# Substitutions in a nanobody modelled against a YCII-related protein

The target was a YCII-related domain-containing protein from Croceicoccus, possibly a single domain of it: MFILDITYTAPTERMDELLPDHVAWLEKGRDAGRFVAWGRKVPRTGGMVFAVGVRVEIEAEAQRDPFVANGAASVTVIEFDAKFAAEGLEALRR

The starting binder was a nanobody (VHH) of 113 residues: EVQLVESGGGVVQPGGSLRLSCVASRIDISDDSMAWYRQTPGNQRDWLATISSDGTTNYADSVKGRFTVSRDNAKNTVYLQMNSLRPEDTALYYCRDLDYLYWGQGTLVTVSS

A model of the two together, with the target as the first chain:
């Protein structure tokens, strides 16, 4: 399992301009079975995407995020070996 | 269940105006980015406008200067003011919560003489 740790590097106005494209990218990943959860950091400094797949492909997909591709955010791909997941969260152990 | 309900669609002549409303229930949209899309038969839904939680707005080039998105968080509602309407604006109009990815049911706008 991977976590795409996204940090905003542009002003909020720029992030808002890119948001519809970023959402479309998220939806493509969800529909492909690649993205299994995502959310916004609190406070609003970025987001996190929980992904399944192989590292090389997930790293490539992280660079296709419109936030990242347009230079408005940076991303770190964190590999997470889930040792436990509660009932109903088994996807975290993939 | 969460619902987004659009209203205000109808038939209007070219050059006319309409104001669409989107009322949210069972979700507080005050901290969410909200958007308007439209769809013509046989096509994908096209993004038109976004309003962020702080009131910042962004528009597609096709509607800039004619459409205005606004919000009233006390009423849990987003609006789309559509001015100088053209026959090409005929579509089913949807509101969307971009934070939680909910869609409304759509409201039909027809621009014809």
């Amino acid at each position: 399992m991977f976590i795409l740790d996204i940090t905003y590097t542009a002003p909020t106005e720029r992030m808002d301009e890119l948001l519809p494209d970023h959402v479309a990218w998220l939806e493509k990943g969800r529909d492909a079975g690649r993205f299994v959860a995502w959310g916004r950091k609190v406070p609003r400094t970025g987001g996190m995407v929980f992904a399944v797949g192989v590292r090389v492909e997930i790293e490539a997909e992280a660079q296709r995020d419109p936030f990242v591709a347009n230079g408005a955010a940076s991303v770190t791909v964190i590999e997470f070996d889930a040792k436990f997941a509660a009932e109903g969260l088994e996807a975290l152990r993939r | 269940e969460v619902q987004l309900v659009e209203s205000g669609g109808g038939v209007v002549q070219p050059g006319g105006s309409l104001r669409l409303s989107c009322v949210a229930s069972r979700i507080d949209i005050s901290d969410d980015s909200m958007a308007w899309y439209r769809q013509t038969p046989g096509n994908q839904r096209d993004w038109l406008a976004t309003i962020s939680s702080d009131g910042t707005t962004n528009y597609a080039d096709s509607v800039k200067g004619r459409f205005t998105v606004s919000r009233d968080n006390a009423k849990n509602t987003v609006y789309l003011q559509m001015n100088s309407l053209r026959p090409e604006d005929t579509a089913l109009y949807y509101c969307r919560d971009l934070d939680y990815l909910y869609w409304g049911q759509g409201t039909l706008v027809t621009v014809s003489s």

Residues are numbered sequentially along each chain, not by an antibody scheme. All structures and changes in binding described here were computed, not measured.

The site on the target comprised the helical residues T12, E13, D16, E17, L19, P20, V23, E27 and R30, the strand residues W38 and R40, and R44 in a loop. It mixed a hydrophobic patch with charged side chains, many of them acidic.

In the starting model, the binder's CDR3 laid L98 against target L19 and V23, and L101 against target V23 and W38. Binder R96 and D99 formed salt bridges with target E27 and R40, respectively. In CDR2, S52 hydrogen-bonded to target D16, D54 lay near that same negative charge, and N58 rested against target E17. Framework residue W47 covered target P20.

## 1. S33N and N58R

The first candidate combined S33N in CDR1 with N58R in CDR2, and its predicted binding was weaker than that of the starting design. Binder S33 had grazed target D16 and L19, while N58 had packed against target E17. Arginine might seem a natural partner for a glutamate, but the candidate had no reliable bound model in which to check that pairing. Neither substitution could be blamed individually.

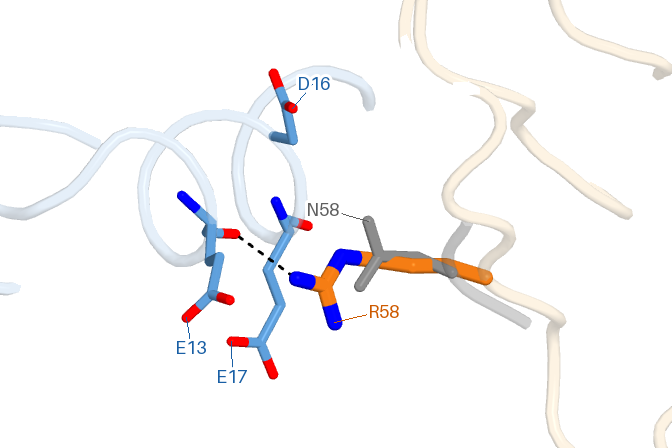
N58R near target E13, D16 and E17, with the old side chain in gray, the new one in orange and the target's residues in blue. Each close-up shows one of several predicted models, with close polar atoms joined by dashes; a bond that most other predictions lack is treated as absent in the text.

## 2. T56I and L101I

Pairing T56I in CDR2 with L101I in CDR3 was predicted to be harmful. Binder T56 had only brushed target E13 and D16, and isoleucine removed its hydroxyl from this acidic neighbourhood. L101 had lain against target V23 and W38. The new complex could not be modelled with confidence, so the part played by each isoleucine was unclear.

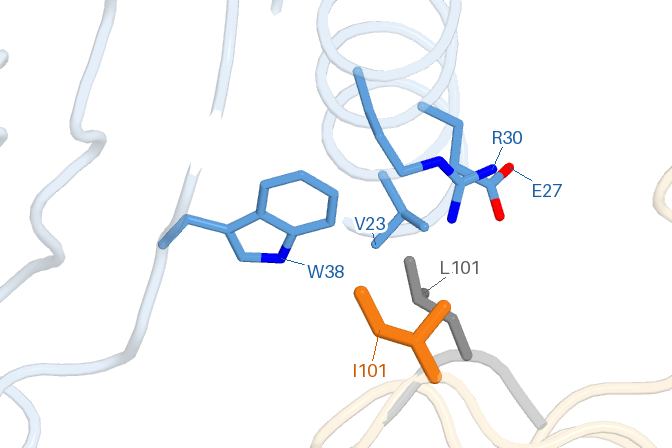
L101I beside target V23, E27, R30 and W38.

## 3. L101I

With L101I alone, predicted affinity fell. No dependable pose emerged to compare with the leucine's packing on target V23 and W38. Isoleucine is about as large and as hydrophobic as leucine, but it branches closer to the backbone. The result suggested that shape mattered at this position.

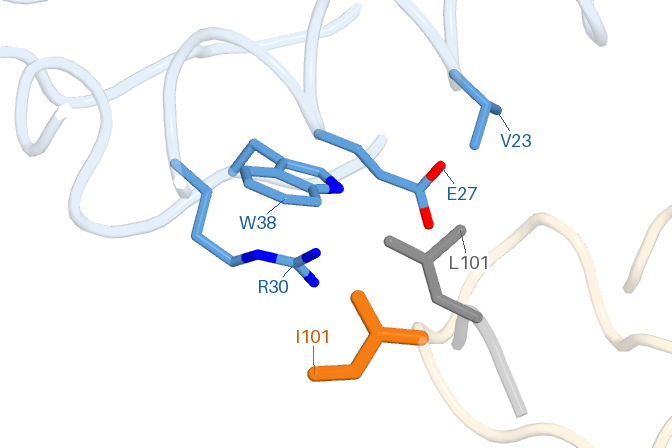
L101I with target V23, E27, R30 and W38 around it.

## 4. L101Y

Placing tyrosine at the same position, L101Y, was predicted to weaken binding. An aromatic ring can pack well against a tryptophan such as target W38, but it is longer and flatter than leucine. It may have fitted poorly between target V23 and W38, although the pose was too uncertain to show this.

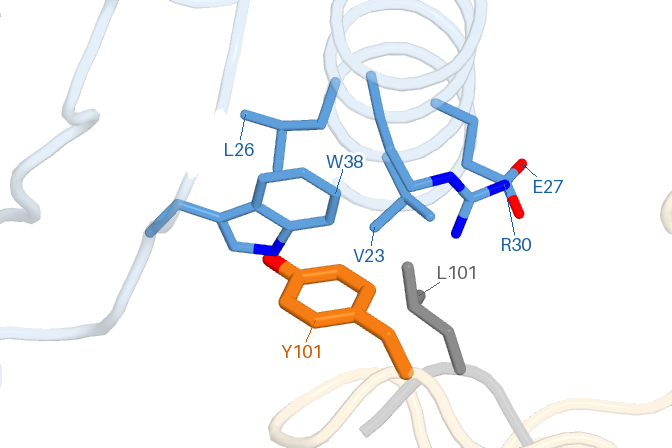
L101Y among target V23, L26, E27, R30 and W38.

## 5. D99G and L101I

Two CDR3 substitutions, D99G and L101I, together gave weaker predicted binding. Glycine has no side chain with which to keep binder D99's salt bridge to target R40, and it makes a loop more flexible. However, L101I was already unfavorable on its own, and the candidate had no trustworthy pose, so any separate cost of D99G remained unknown.

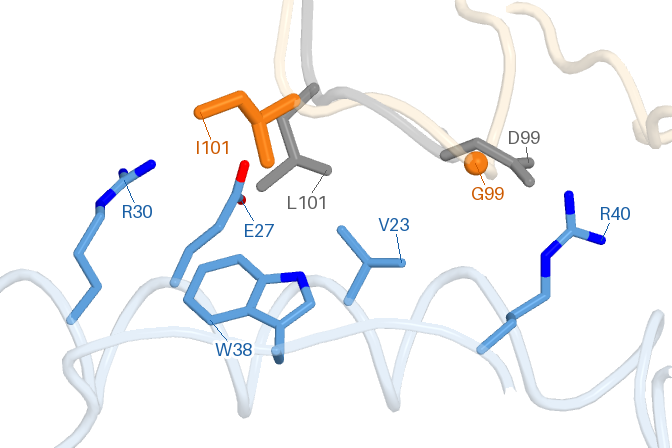
L101I and D99G near target V23, E27, R30, W38 and R40.

## 6. S52Y and L98T

Predicted affinity fell when S52Y in CDR2 was combined with L98T in CDR3. The first replaced a small hydrogen-bond partner of target D16 with a bulky ring. The second put a shorter, more polar side chain where leucine had covered target L19 and V23. Either could have been responsible, and the model did not settle on a convincing arrangement.

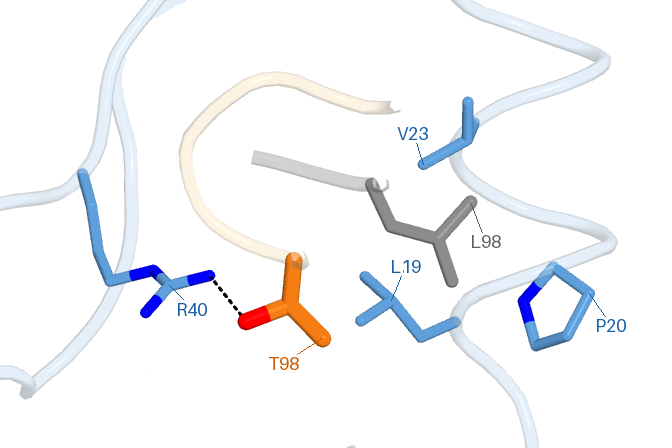
L98T facing target L19, P20, V23 and R40.

## 7. T56R and D99W

The pair T56R and D99W was predicted to be harmful. Arginine brought a positive charge to a binder position that had lightly touched target E13 and D16, while tryptophan removed the charge that had paired with target R40. With the placement of the binder uncertain, a gain at one position could have been hidden by a loss at the other. The starting design remained the best design so far.

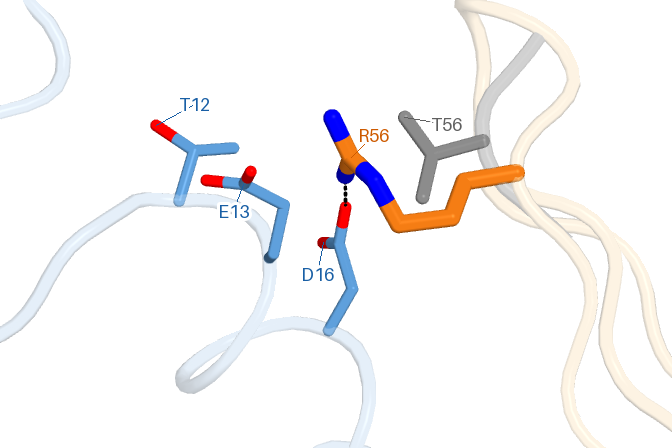
T56R near target T12, E13 and D16.

## 8. T50S

The CDR2 substitution T50S was predicted to strengthen binding greatly. Binder T50 had made only glancing contact with target P20, and serine was similarly light in its contact with target D16 and P20. These contacts did not explain so large an effect. Removing threonine's methyl group may have let the surrounding surfaces settle together more easily. T50S was carried forward.

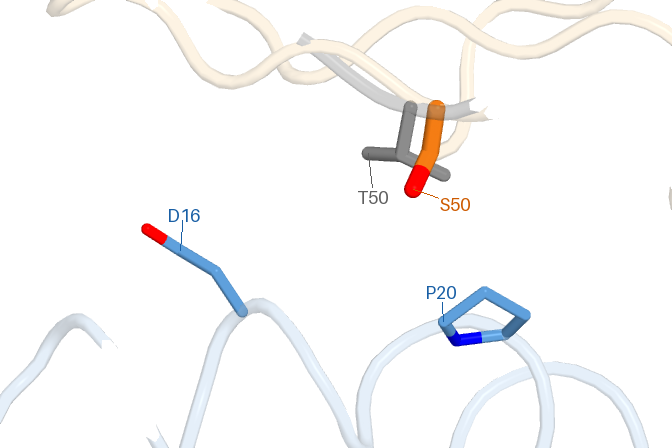
T50S beside target D16 and P20.

## 9. T56S and L98F

Adding T56S and L98F to the best design so far raised predicted affinity. Binder S56 still grazed target D16 but no longer reached E13. F98 kept the leucine's contacts with target L19 and V23 and extended them to P20, as might be expected of a broad ring on a hydrophobic helix face.

Elsewhere, backbone hydrogen bonds appeared between binder D31 and target R40 and between binder D99 and target W38. Binder L101 also came to rest against target E27. The added packing made F98 a plausible contributor, but neither substitution was tested alone. Both were kept.

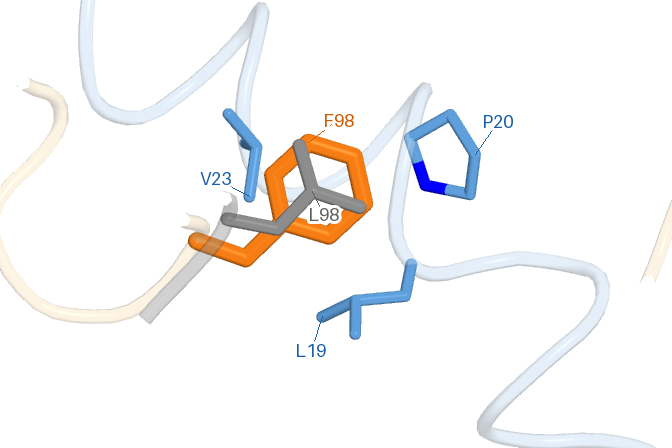
L98F against target L19, P20 and V23.

## 10. N58D

With N58D, predicted binding was far weaker than for the best design so far. The neutral amide of binder N58 had packed against target E17, whereas the aspartate candidate could not be placed reliably. The two side chains are nearly identical in shape, so repulsion from target E17 and nearby D16 was the likeliest explanation.

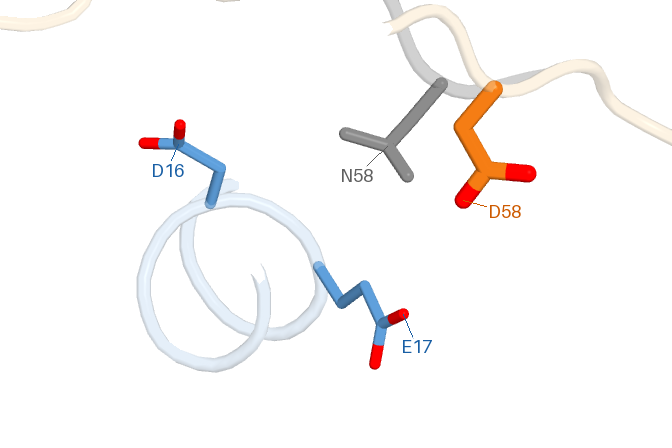
N58D next to target D16 and E17.

## 11. S56N

S56N was predicted to be helpful. Binder S56 had merely skimmed target D16, but N56 formed a hydrogen bond with it. Asparagine reaches farther than serine, and its amide can donate to a carboxylate without adding charge. That bond probably accounted for the gain, and the candidate became the best design so far.

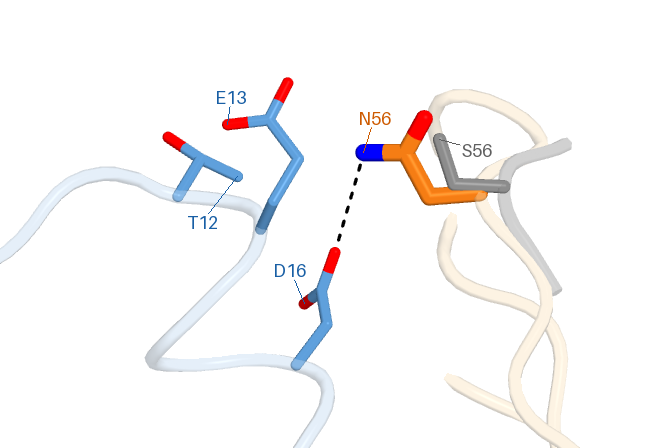
S56N near target T12, E13 and D16.

## 12. S30G and S33N

Predicted affinity fell sharply with the CDR1 substitutions S30G and S33N. Binder position 30 had no persistent contact with the target as either serine or glycine. N33 packed against target L19, which serine had only brushed. Meanwhile, binder D99 lost its backbone hydrogen bond to target W38, and L101 lost contact with target E27. Binder R96 also no longer lay near the like charge of target R30, but any relief from repulsion was evidently outweighed. The candidate was not kept.

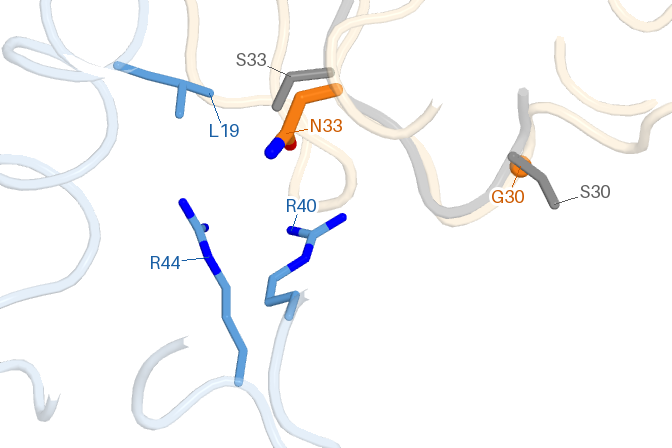
S33N and S30G with target L19, R40 and R44.

## 13. S33N

On its own, S33N was also predicted to be very harmful, so S30G was not needed for a large loss. Binder N33 again pressed against target L19. The backbone hydrogen bonds from binder D31 to target R40 and from binder D99 to target W38 disappeared, as did L101's packing on target E27. A larger polar side chain against a hydrophobic residue may have nudged the neighbouring loops out of position. Closer contact at one residue did not mean a better interface.

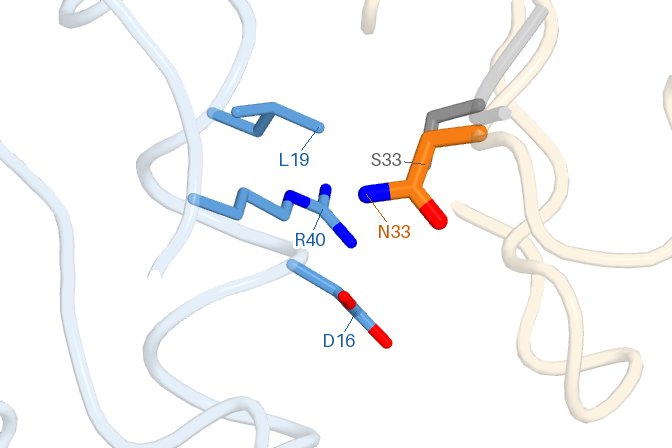
S33N near target D16, L19 and R40.

## 14. D32H

The CDR1 substitution D32H weakened predicted binding. Neither the aspartate nor the histidine touched the target consistently, so direct contacts offered no explanation. However, binder D31 and D99 lost their backbone hydrogen bonds to target R40 and W38, and binder R96 was no longer close to target R30. D32 may have helped hold the binding loops in shape.

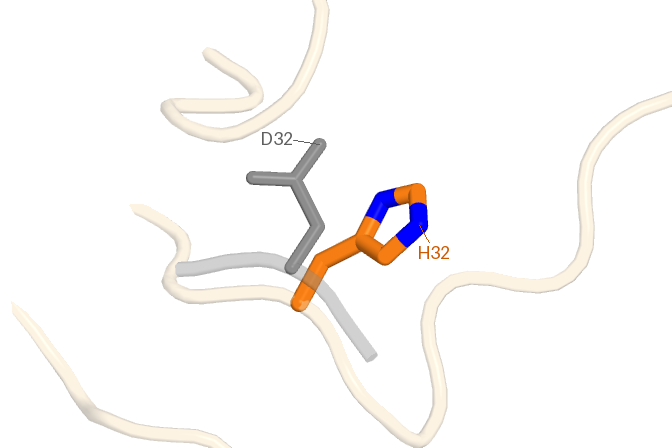
D32H, with no target residue close enough to be drawn.

## 15. N58S

Shortening binder position 58 with N58S lowered predicted affinity. Asparagine had packed against target E17, whereas serine only grazed D16 and E17. Binder D99's backbone bond to target W38 and L101's contact with target E27 were also lost. Together with the larger loss for N58D, this suggested that the position needed enough length to reach target E17 and no negative charge.

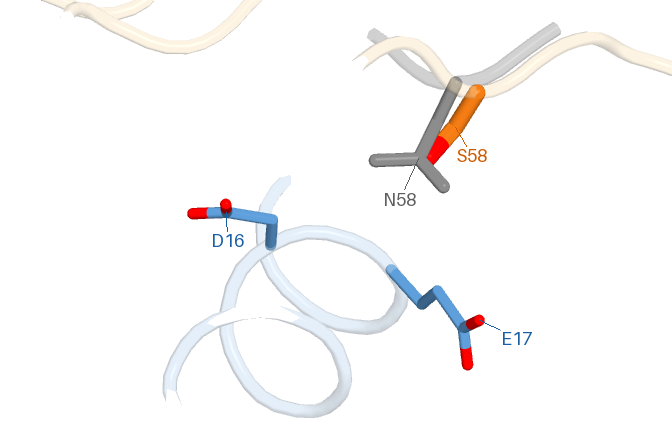
N58S beside target D16 and E17.

## 16. L101Y

Tried again, now on the best design so far, L101Y was predicted to weaken binding greatly. Like leucine, binder Y101 packed against target V23, E27 and W38, and it added a hydrogen bond to W38. Yet the backbone bonds from binder D31 to target R40 and from binder D99 to target W38 were lost, along with the proximity of binder R96 to target R30. Accommodating the ring may have shifted the binder, costing more than the new bond supplied.

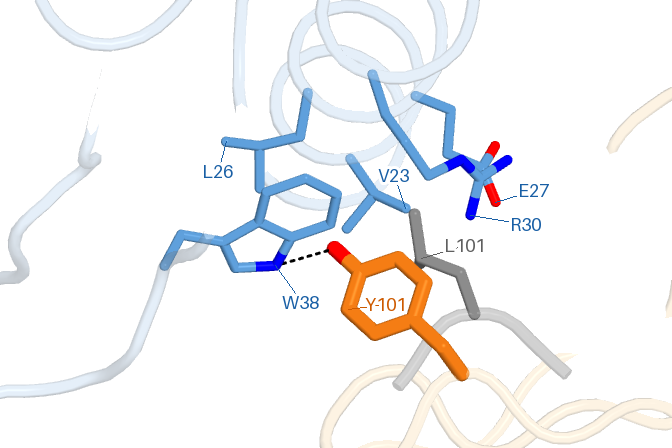
L101Y alongside target V23, L26, E27, R30 and W38.

## 17. L101Q

L101Q gave weaker predicted binding. Binder Q101 kept contact with target W38 but gave up the leucine's packing on V23 and E27. The same backbone bonds were lost as with tyrosine, and binder R96 again moved out of range of target R30. Since isoleucine, tyrosine and glutamine all fared worse, this position appeared to favor both leucine's shape and its nonpolar character.

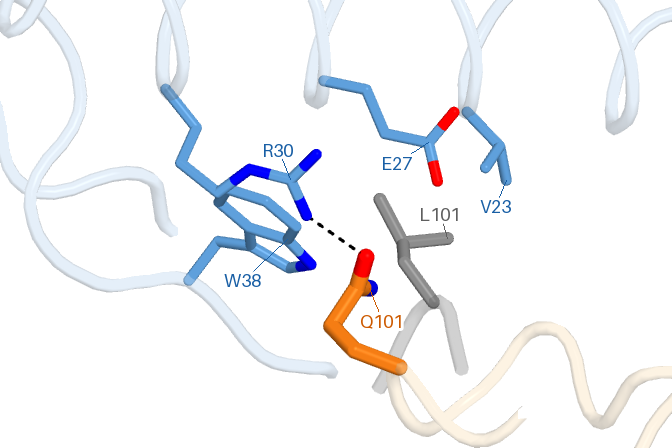
L101Q near target V23, E27, R30 and W38.

## The final design

The best design overall was candidate 11, which differed from the start by T50S, T56N (by way of serine) and L98F. Its predicted binding was far stronger than that of the starting design, and its interface was modelled with confidence.

Its sequence was: EVQLVESGGGVVQPGGSLRLSCVASRIDISDDSMAWYRQTPGNQRDWLASISSDGNTNYADSVKGRFTVSRDNAKNTVYLQMNSLRPEDTALYYCRDFDYLYWGQGTLVTVSS

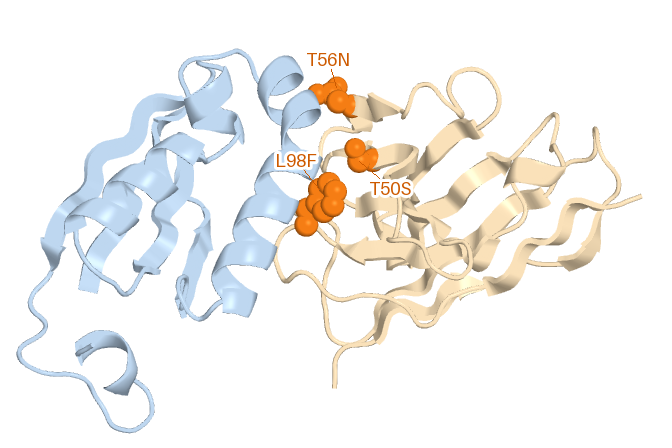
The whole final complex, with the target in pale blue, the binder in pale orange and the side chains that differ from the start as orange spheres.

## What this target wants from a binder

The predictions favored hydrophobic cover over target L19, P20, V23 and W38, supplied by binder W47, F98 and L101. Leucine was preferred to every alternative tried at position 101, while phenylalanine at 98 was supported only as part of a pair.

Along the acidic stretch, the predictions favored neutral amides, with binder N56 hydrogen-bonding to target D16 and N58 packing on target E17. Small serines were preferred at binder positions 33 and 50.

Charged partners completed the modelled interface, although their individual contributions were not isolated. Binder R96 paired with target E27 despite lying near R30, and binder D31 and D99 both paired with target R40. Backbone hydrogen bonds from D31 to target R40 and from D99 to target W38 accompanied the best candidates.

The predictions argued against a negative charge or a shorter side chain at binder position 58, asparagine at 33, histidine at 32, and replacing L101. A new local contact was not favored when it came at the expense of those backbone bonds.